The target was a DUF4116 domain-containing protein from unclassified Variovorax.

Target sequence: MNAALQTNAAYYARLLATVQHNGFLLRTINRREWTEELMLAAVRSEGRALQLIPDPSQAVIRAAVEQDGDALRYVVEQTDEICAVACRQWLSALHHIADDDMRERVIEELIEEGVLSNHPFNEAANAPAYAG

Starting minibinder sequence: MKKKKKMSKATKRRIIRLLMKIMRLFKKLADRSPNRHAVKAFLNQIIAQIFRKLLEEAEEEEQ

In silico complex, binder last:
């Protein structure tokens, strides 16, 4: 049996399990091993782990703010879309928007959307899918 | 209300200031909770309902 091949697969599985358990543990992993998959797993476990990742992809940024809107504070180049995603997850993330004009635009978008879709958490929060 | 005028800028600013104050209080509540993410989701629903009610009242006054 080739021990090197078996070791690589087992080793990578342990890396994934580590960050899935605690996204901040990404910092203990050698930077050369930071695949897109590993970084996504870390921020999906803990969105604030975004602060550990230099130059994150848009997918990593989005996953982070979807997990925890407070992760918006670690987004260097904020966009209307990312800010809106963060604020939908946690409205207080509005305080992390650096640009005043962008914050006002995001608030206006949330006003339009929030008024129209105020039930998604109620359906996720315990309602069985039997009403029709 | 898509079919009618939007509320005035002054009214919109007042509503936003009130929401920012409420959200600051709700952040303190969420940060103290052991179930932070579930509390945030619940508090978001409450904020949205408060905002909807304020918006409806503002539109009625302008009519």
């Amino acid at each position: 049996m080739n021990a090197a091949l078996q070791t690589n697969a087992a080793y990578y599985a342990r890396l994934l399990a580590t960050v899935q358990h605690n996204g901040f543990l990404l910092r203990t992993i050698n930077r050369r091993e930071w695949t897109e998959e590993l970084m996504l797993a870390a921020v999906r476990s803990e969105g604030r782990a975004l602060q550990l990742i230099p130059d994150p992809s848009q997918a990593v940024i989005r996953a982070a703010v979807e997990q925890d809107g407070d992760a918006l504070r670690y987004v260097v180049e904020q966009t209307d879309e990312i800010c809106a995603v963060a604020c939908r997850q946690w409205l207080s993330a509005l305080h992390h928007i650096a640009d005043d004009d962008m914050r006002e635009r995001v608030i206006e978008e949330l006003i339009e959307e929030g008024v129209l879709s105020n039930h998604p958490f109620n359906e996720a929060a315990n309602a069985p899918a039997y009403a029709g | 209300m898509k079919k009618k005028k939007k509320m005035s800028k002054a009214t919109k600013r007042r509503i936003i200031r009130l929401l920012m104050k409420i959200m600051r209080l709700f952040k303190k509540l969420a940060d103290r909770s052991p179930n932070r993410h579930a509390v945030k989701a619940f508090l978001n629903q409450i904020i949205a309902q408060i905002f909807r009610k304020l918006l409806e009242e503002a539109e009625e006054e302008e009519q």

Every structure and every effect on binding described here was computed, not measured.

Trial 1 changed the binder's phenylalanine 26 to alanine and arginine 52 to glutamine. Phe26, in the first helix, had only grazed the target's Trp90, while Arg52, in the second, had rested against the target's Val115. The modelled interface improved, and this variant became the reference, the design on which further changes were made and judged. The binder shifted: Gln52 held no steady contact, Ala48 met the target's Leu116, and Asn44 stopped packing against the target's Leu91. Neither new side chain added a contact, so the benefit may have come from the repositioning.

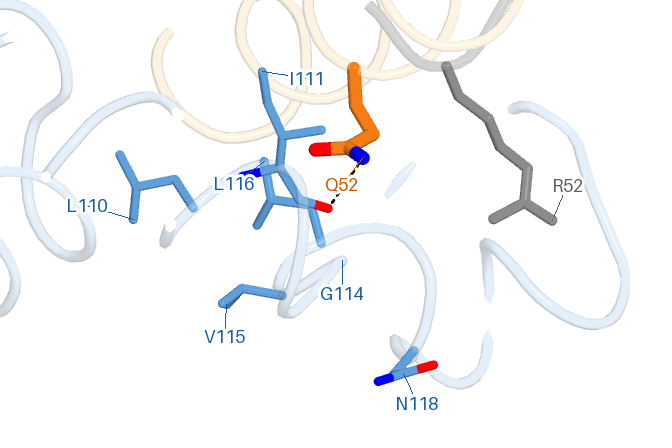
Arginine 52 (gray) to glutamine (orange), with target residues including Ile111, Val115 and Leu116 in blue. Each close-up shows one of several predicted models, with close polar atoms joined by dashes; the description keeps to bonds found in a majority of the models.

Trial 2 changed lysine 21 to leucine, methionine 23 to lysine and asparagine 44 to aspartate. Lys21 had no steady partner, but Met23, in the first helix, had lain against the target's Trp90, Leu91 and Ser92. Asn44, in the second, had hydrogen-bonded to the target backbone at Arg88, Gln89 and Leu91. The variant came out far behind in the prediction, with no reliable placement on the target. Burying charge was a plausible cause, and aspartate also lacks the amide group with which asparagine donates hydrogen bonds.

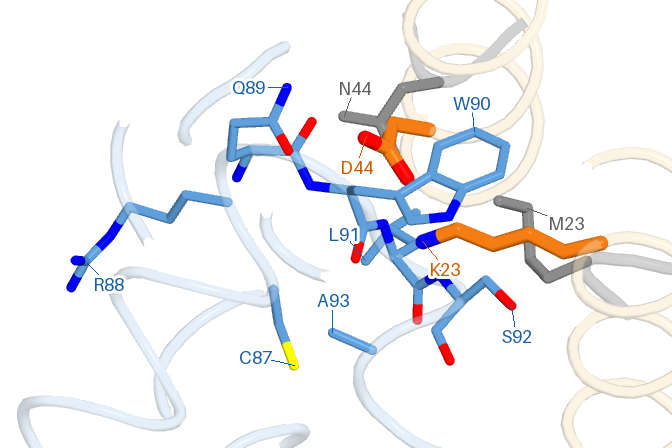
Asparagine 44 to aspartate and methionine 23 to lysine, overlaid on the reference pose beside target residues Arg88 to Ser92.

Trial 3 took methionine 20 to arginine, leucine 43 to phenylalanine and alanine 48 to isoleucine. On the target, Met20 had touched Leu94, His95 and Arg103, Leu43 had touched Trp90, and Ala48 had touched Leu116. The modelled interface deteriorated sharply, leaving no trustworthy pose. An arginine beside the target's Arg103 may have been repelled, or the two enlarged side chains may have crowded the second helix.

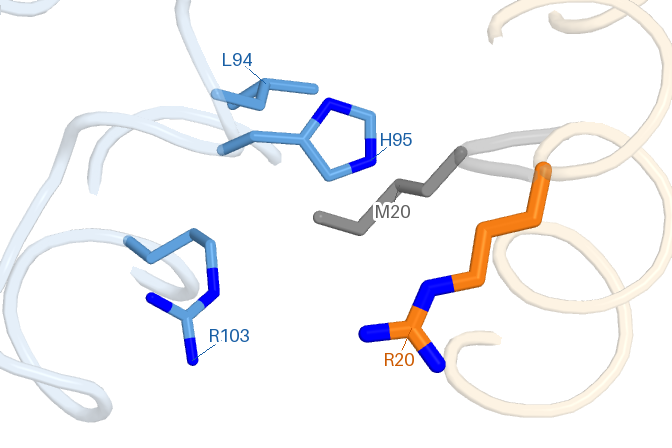
Methionine 20 to arginine, overlaid on the reference pose near the target's Leu94, His95 and Arg103.

Trial 4 made two changes in the second helix, arginine 36 to tyrosine and isoleucine 47 to leucine. Arg36 had formed salt bridges with the target's Asp68 and Asp70 despite lying close to its Arg48, and Ile47 had no steady contact. This design came out behind the reference. In a shifted pose, Tyr36 hydrogen-bonded to both aspartates, Leu47 reached the target's Trp90, and Asn44 lost its bond to the target's Arg88 backbone. Neutral hydrogen bonds were probably a poor substitute for a positive charge at this acidic pair.

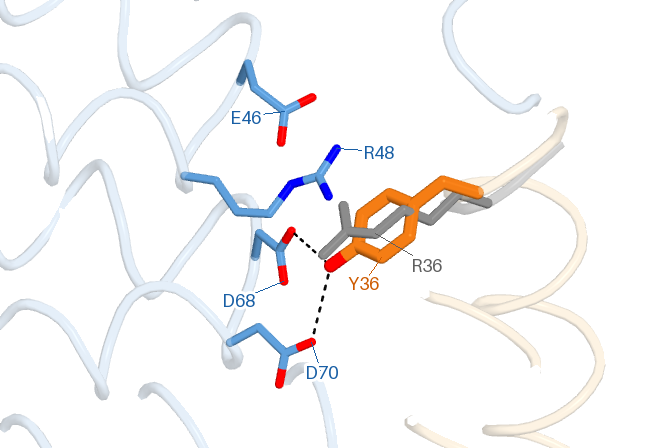
Arginine 36 to tyrosine, among the target's Glu46, Arg48, Asp68 and Asp70.

Trial 5 changed lysine 12 to phenylalanine and lysine 40 to glutamine. Lys12 had brushed the target's Glu108, whereas Lys40 had paired with its Asp68 and Asp70 and leaned on its Trp90. The prediction put the variant far behind and could not place it with confidence. Each change removed a positive charge near acidic target residues, but the trial could not show which mattered.

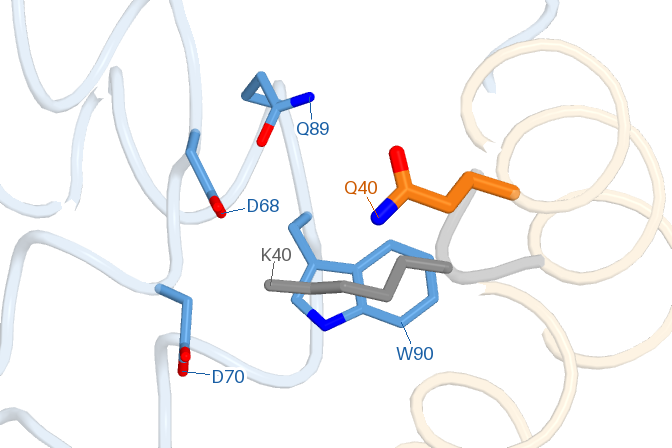
Lysine 40 to glutamine, with the target's Asp68, Asp70, Gln89 and Trp90.

Trial 6 changed alanine 48 to leucine and glutamine 49 to valine. Ala48 had sat against the target's Leu116, which Gln49 only skimmed. The modelled interface deteriorated. The binder moved, leaving Leu48 in faint contact with the target's Leu91 and Val49 with its His119. Leucine may have been too large for the space alanine had occupied.

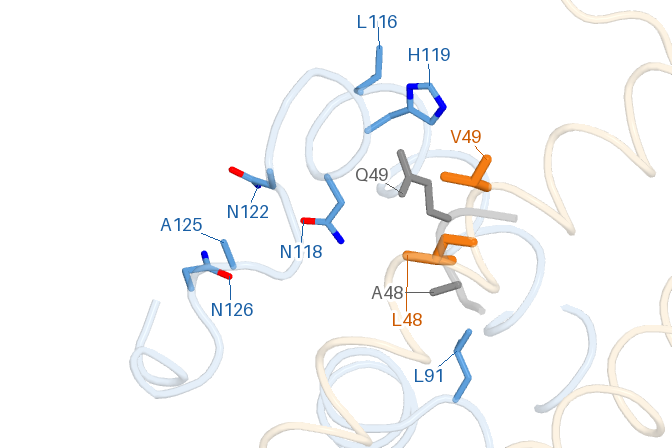
Glutamine 49 to valine and alanine 48 to leucine, near the target's Leu91, Leu116 and His119.

Trial 7 combined methionine 23 to leucine, valine 39 to isoleucine and asparagine 44 to leucine. Val39 had no lasting contact, while Met23 and Asn44 together had held the target's stretch from Arg88 to Ser92. The design fell far behind, and no dependable pose was predicted. A leucine side chain cannot make Asn44's hydrogen bonds, and its branching may also have fitted poorly where the flexible methionine had lain.

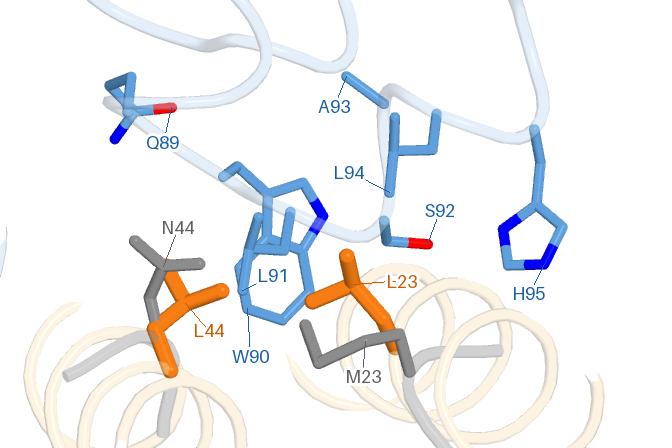
Asparagine 44 to leucine and methionine 23 to leucine, overlaid on the reference pose along target residues Gln89 to His95.

Trial 8 changed lysine 4 to phenylalanine and isoleucine 16 to leucine. Lys4, in the binder's N-terminal loop, had no steady partner, and Ile16, in the first helix, had touched the target's Ile107. The variant came out ahead in the prediction and became the reference. Phe4 settled against the target's Ile107, Glu108 and Ile111, while Leu16 kept the Ile107 contact. As the pose shifted, Lys12 gained a salt bridge to the target's Glu104 and Arg36 lost one to its Asp70. Covering more hydrophobic surface with an aromatic ring was the likeliest benefit, though neither change was tested alone.

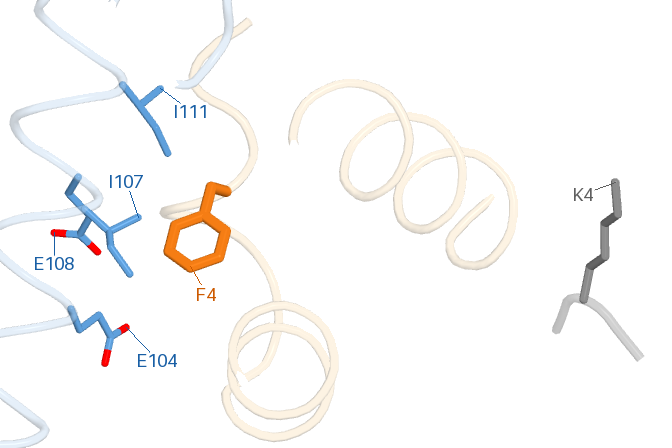
Lysine 4 to phenylalanine, overlaid on the variant's pose beside the target's Glu104, Ile107, Glu108 and Ile111.

Trial 9 changed methionine 23 to leucine and phenylalanine 51 to glutamine. Met23 had nestled against the target's Leu91, Ser92 and Leu94, and Phe51, in the second helix, against its Ile111 and Leu116. The modelled interface deteriorated so much that no credible pose remained. A polar amide probably suited that hydrophobic patch poorly, although the leucine, shared with trial 7, was equally suspect.

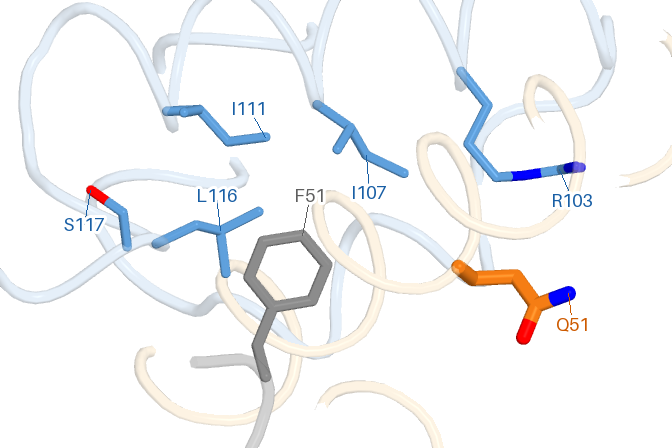
Phenylalanine 51 to glutamine, overlaid on the reference pose near the target's Ile107, Ile111 and Leu116.

Trial 10 changed methionine 20 to isoleucine, lysine 40 to glutamine and isoleucine 47 to leucine. Met20 had touched the target's Leu94, His95 and Arg103, Lys40 had bridged its Asp68 and Asp70, and Ile47 had met its Leu91. The modelled interface improved, and all three changes entered the reference. Ile20 rested on the target's His95, Gln40 hydrogen-bonded to its Asp68 and Gln89 while staying against Trp90, and Leu47 covered its Leu91 and Ser92. Elsewhere, the binder's Lys9 gained salt bridges to the target's Asp101 and Glu104.

Gln40 and Leu47 had each appeared in a design that fell behind. Those setbacks may therefore have owed more to the accompanying Phe12 and Tyr36, or to the earlier pose.

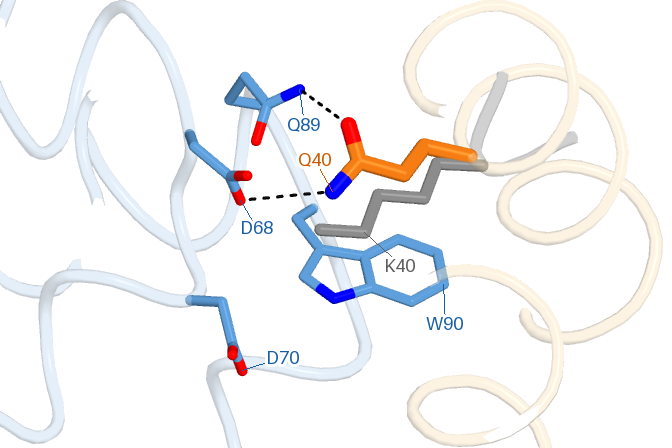
Lysine 40 to glutamine, beside the target's Asp68, Asp70, Gln89 and Trp90.

Trial 11 took arginine 24 to tyrosine and leucine 43 to phenylalanine. Arg24 had lain against the target's His95, and Leu43 against its Trp90. In the prediction, the pair came out behind. Tyr24 found no steady partner, Phe43 still touched Trp90, and the binder's Gln52 lost contact with the target's His119. The rings apparently added nothing to offset the lost packing.

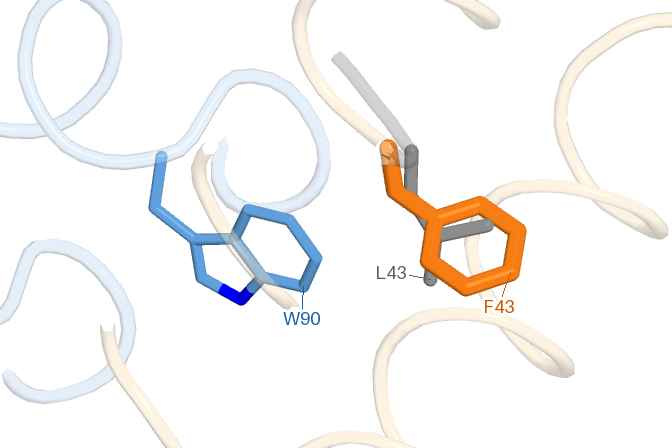
Leucine 43 to phenylalanine, next to the target's Trp90.

Trial 12 changed lysine 12 to phenylalanine, methionine 23 to alanine and asparagine 44 to histidine. Lys12 had lightly touched the target's Glu104 and Glu108, Met23 had covered its Ser92 and Leu94, and Asn44 had bonded to its backbone at Gln89 and Leu91. The variant came out far behind, without a convincing pose. Alanine may have left a gap, and histidine may have been too bulky to reproduce asparagine's bonds.

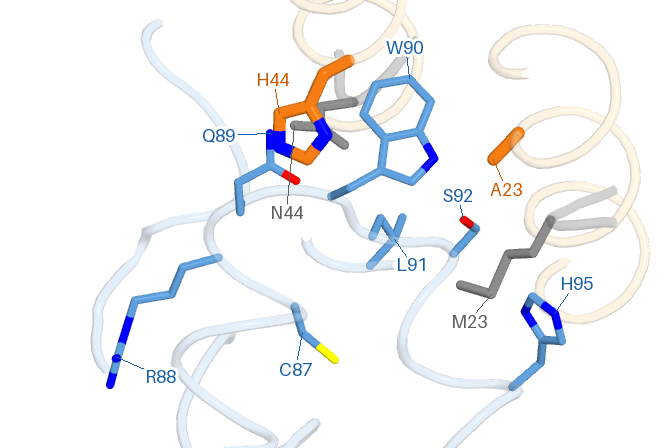
Asparagine 44 to histidine and methionine 23 to alanine, with target residues Cys87 to Ser92 and His95.

Trial 13 repeated lysine 12 to phenylalanine and methionine 23 to alanine, now with glutamine 45 to glutamate. Lys12 and Met23 had the contacts just described, and Gln45 had none that lasted. Again the modelled interface deteriorated greatly. In a shifted pose, Phe12 reached the target's Ile111 and Ala23 touched only its Ser92. The binder's Phe4, Lys5 and Lys9 lost their respective contacts with the target's Ile107, Glu108 and Asp101. Keeping Asn44 was thus not enough, and Phe12 may have competed with Phe4 for the same patch.

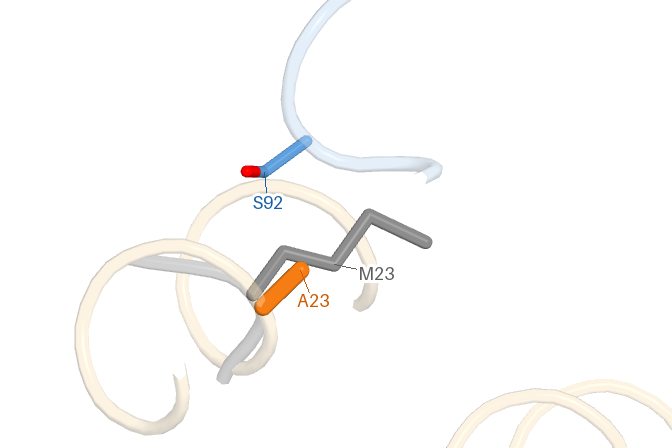
Methionine 23 to alanine, overlaid on the variant's pose beside the target's Ser92.

Trial 14 paired methionine 23 to leucine with phenylalanine 51 to glutamate. Met23 had lain on the target's Ser92 and Leu94, and Phe51 among its Ile107, Ile111 and Leu116. The prediction left this design far behind, with its position unresolved. A carboxylate among hydrophobic side chains was probably costly, but its effect could not be separated from that of losing Met23.

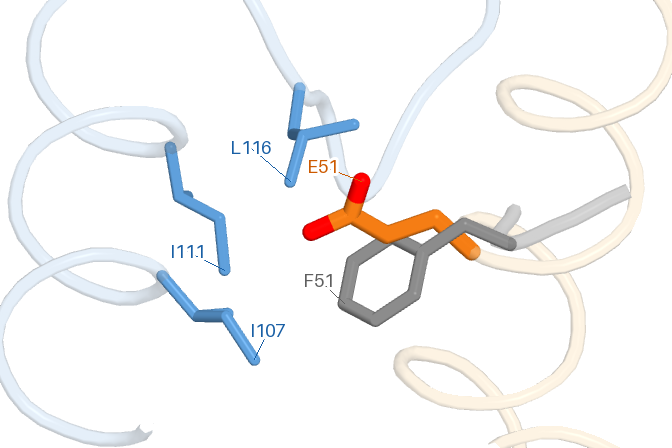
Phenylalanine 51 to glutamate, overlaid on the reference pose with the target's Ile107, Ile111 and Leu116.

Trial 15 changed methionine 1 to leucine, methionine 23 to histidine and alanine 48 to serine. Met1 had grazed the target's Ile111 and Asn118, and Ala48 its Leu91, Val115 and Leu116, while Met23 had covered its Ser92 and Leu94. A large deterioration of the modelled interface followed. Yet Leu1 met the target's Ile111, His23 kept the packing and bonded to its backbone at Leu91 and Ser92, and Ser48 bonded to its backbone at Ser117. These contacts did not explain the result. Possibly the new bonds failed to repay the cost of removing polar groups from water.

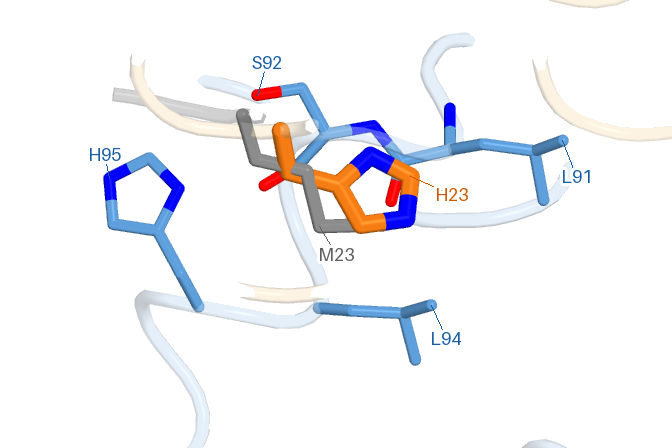
Methionine 23 to histidine, with the target's Leu91, Ser92, Leu94 and His95.

Trial 16 changed arginine 36 to glutamine and glutamate 56 to glutamine. In this reference Arg36 had bridged both Asp68 and Asp70 of the target, and Glu56 had no steady contact. The variant came out far behind in the prediction. Gln36 made only a hydrogen bond to Asp68, the binder's Gln40 lost its own bond to that residue, and Gln56 remained without a partner. As in trial 4, losing the positive charge at position 36 was the likely cause.

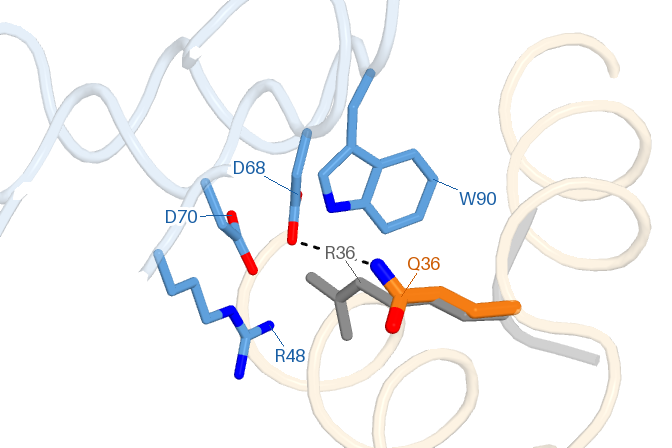
Arginine 36 to glutamine, among the target's Arg48, Asp68, Asp70 and Trp90.

Trial 17 combined lysine 5 to asparagine, arginine 36 to glutamine and phenylalanine 51 to tyrosine. Lys5 had leaned on the target's Glu108, Arg36 had held its aspartate pair, and Phe51 had touched its Ile107, Ile111 and Leu116. The modelled interface deteriorated severely, and no reliable pose emerged. Losing Arg36 could have accounted for much of this, with a hydroxyl in the hydrophobic patch perhaps adding to it.

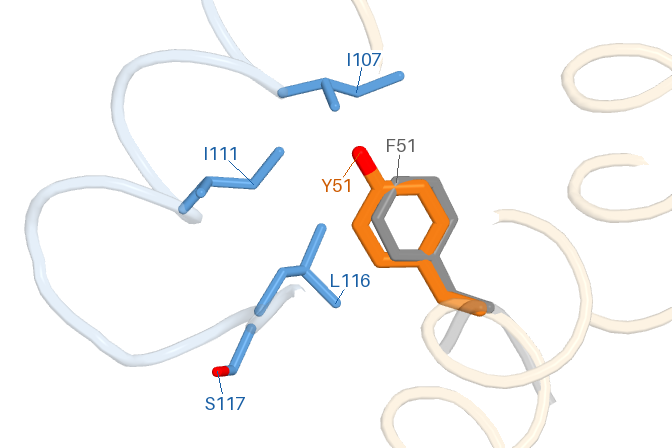
Phenylalanine 51 to tyrosine, overlaid on the reference pose near the target's Ile107, Ile111, Leu116 and Ser117.

Trial 18 changed lysine 27 to glutamate and glutamine 49 to alanine. Lys27, in the first helix, had paired with the target's Asp70, touched its His95 and sat near its like-charged Arg73. Gln49 had no steady partner. The variant came out about level in the prediction, and the reference was kept. Glu27 paired with Arg73 and hydrogen-bonded to the target's His95 and His96, but now lay near the like-charged Asp70. The reversal appeared to exchange one attraction and repulsion for another.

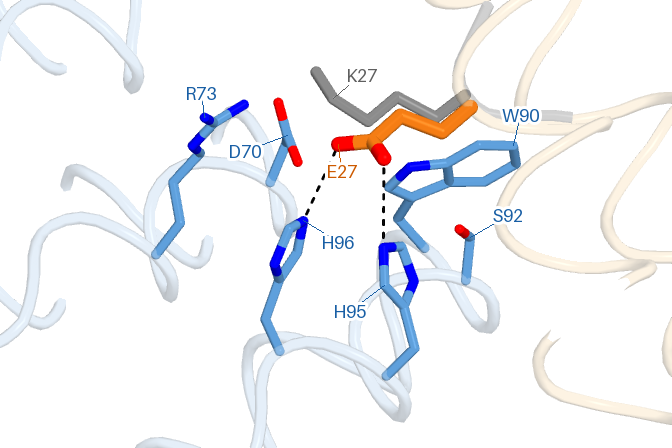
Lysine 27 to glutamate, with the target's Asp70, Arg73, His95 and His96.

The best design was that of trial 10, which came out far ahead of the start in the prediction. It carried Ala26 and Gln52 from trial 1, Phe4 and Leu16 from trial 8, and Ile20, Gln40 and Leu47 from trial 10.

Final sequence: MKKFKKMSKATKRRILRLLIKIMRLAKKLADRSPNRHAVQAFLNQILAQIFQKLLEEAEEEEQ

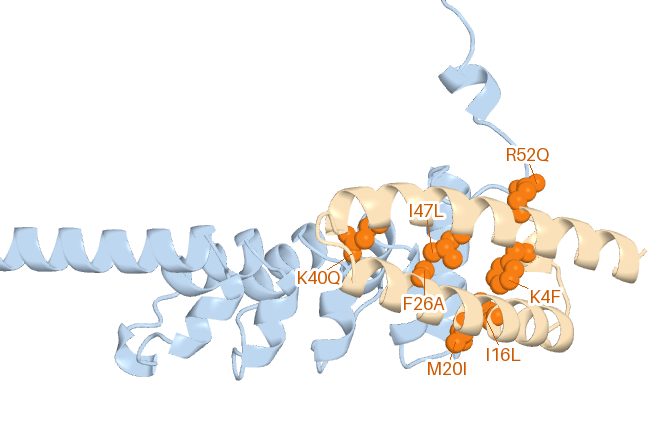
The whole final complex, with the target pale blue, the binder pale orange and side chains that differ from the start as orange spheres.

The predictions favored a binder that enclosed the target's stretch from Gln89 to His95. That meant a flexible, nonpolar methionine at binder position 23, an asparagine at 44 to bond with the target backbone, and leucines at 43 and 47 against the target's Trp90 and Leu91. At the target's Asp68 and Asp70, they favored arginine at 36, while a neutral amide served at 40 and either charge was tolerated at 27. Around the target's Ile107, they favored phenylalanines at 4 and 51, with Lys9 pairing with the acidic residues nearby.

Changes always came in groups, so these preferences remained inferences, particularly for Asn44, which was never changed without Met23. The clearest patterns argued against replacing Met23 or neutralizing Arg36. More tentatively, the predictions favored avoiding polar groups at 51, phenylalanine at 12, aromatic rings at 24 and 43, and anything larger than alanine at 48.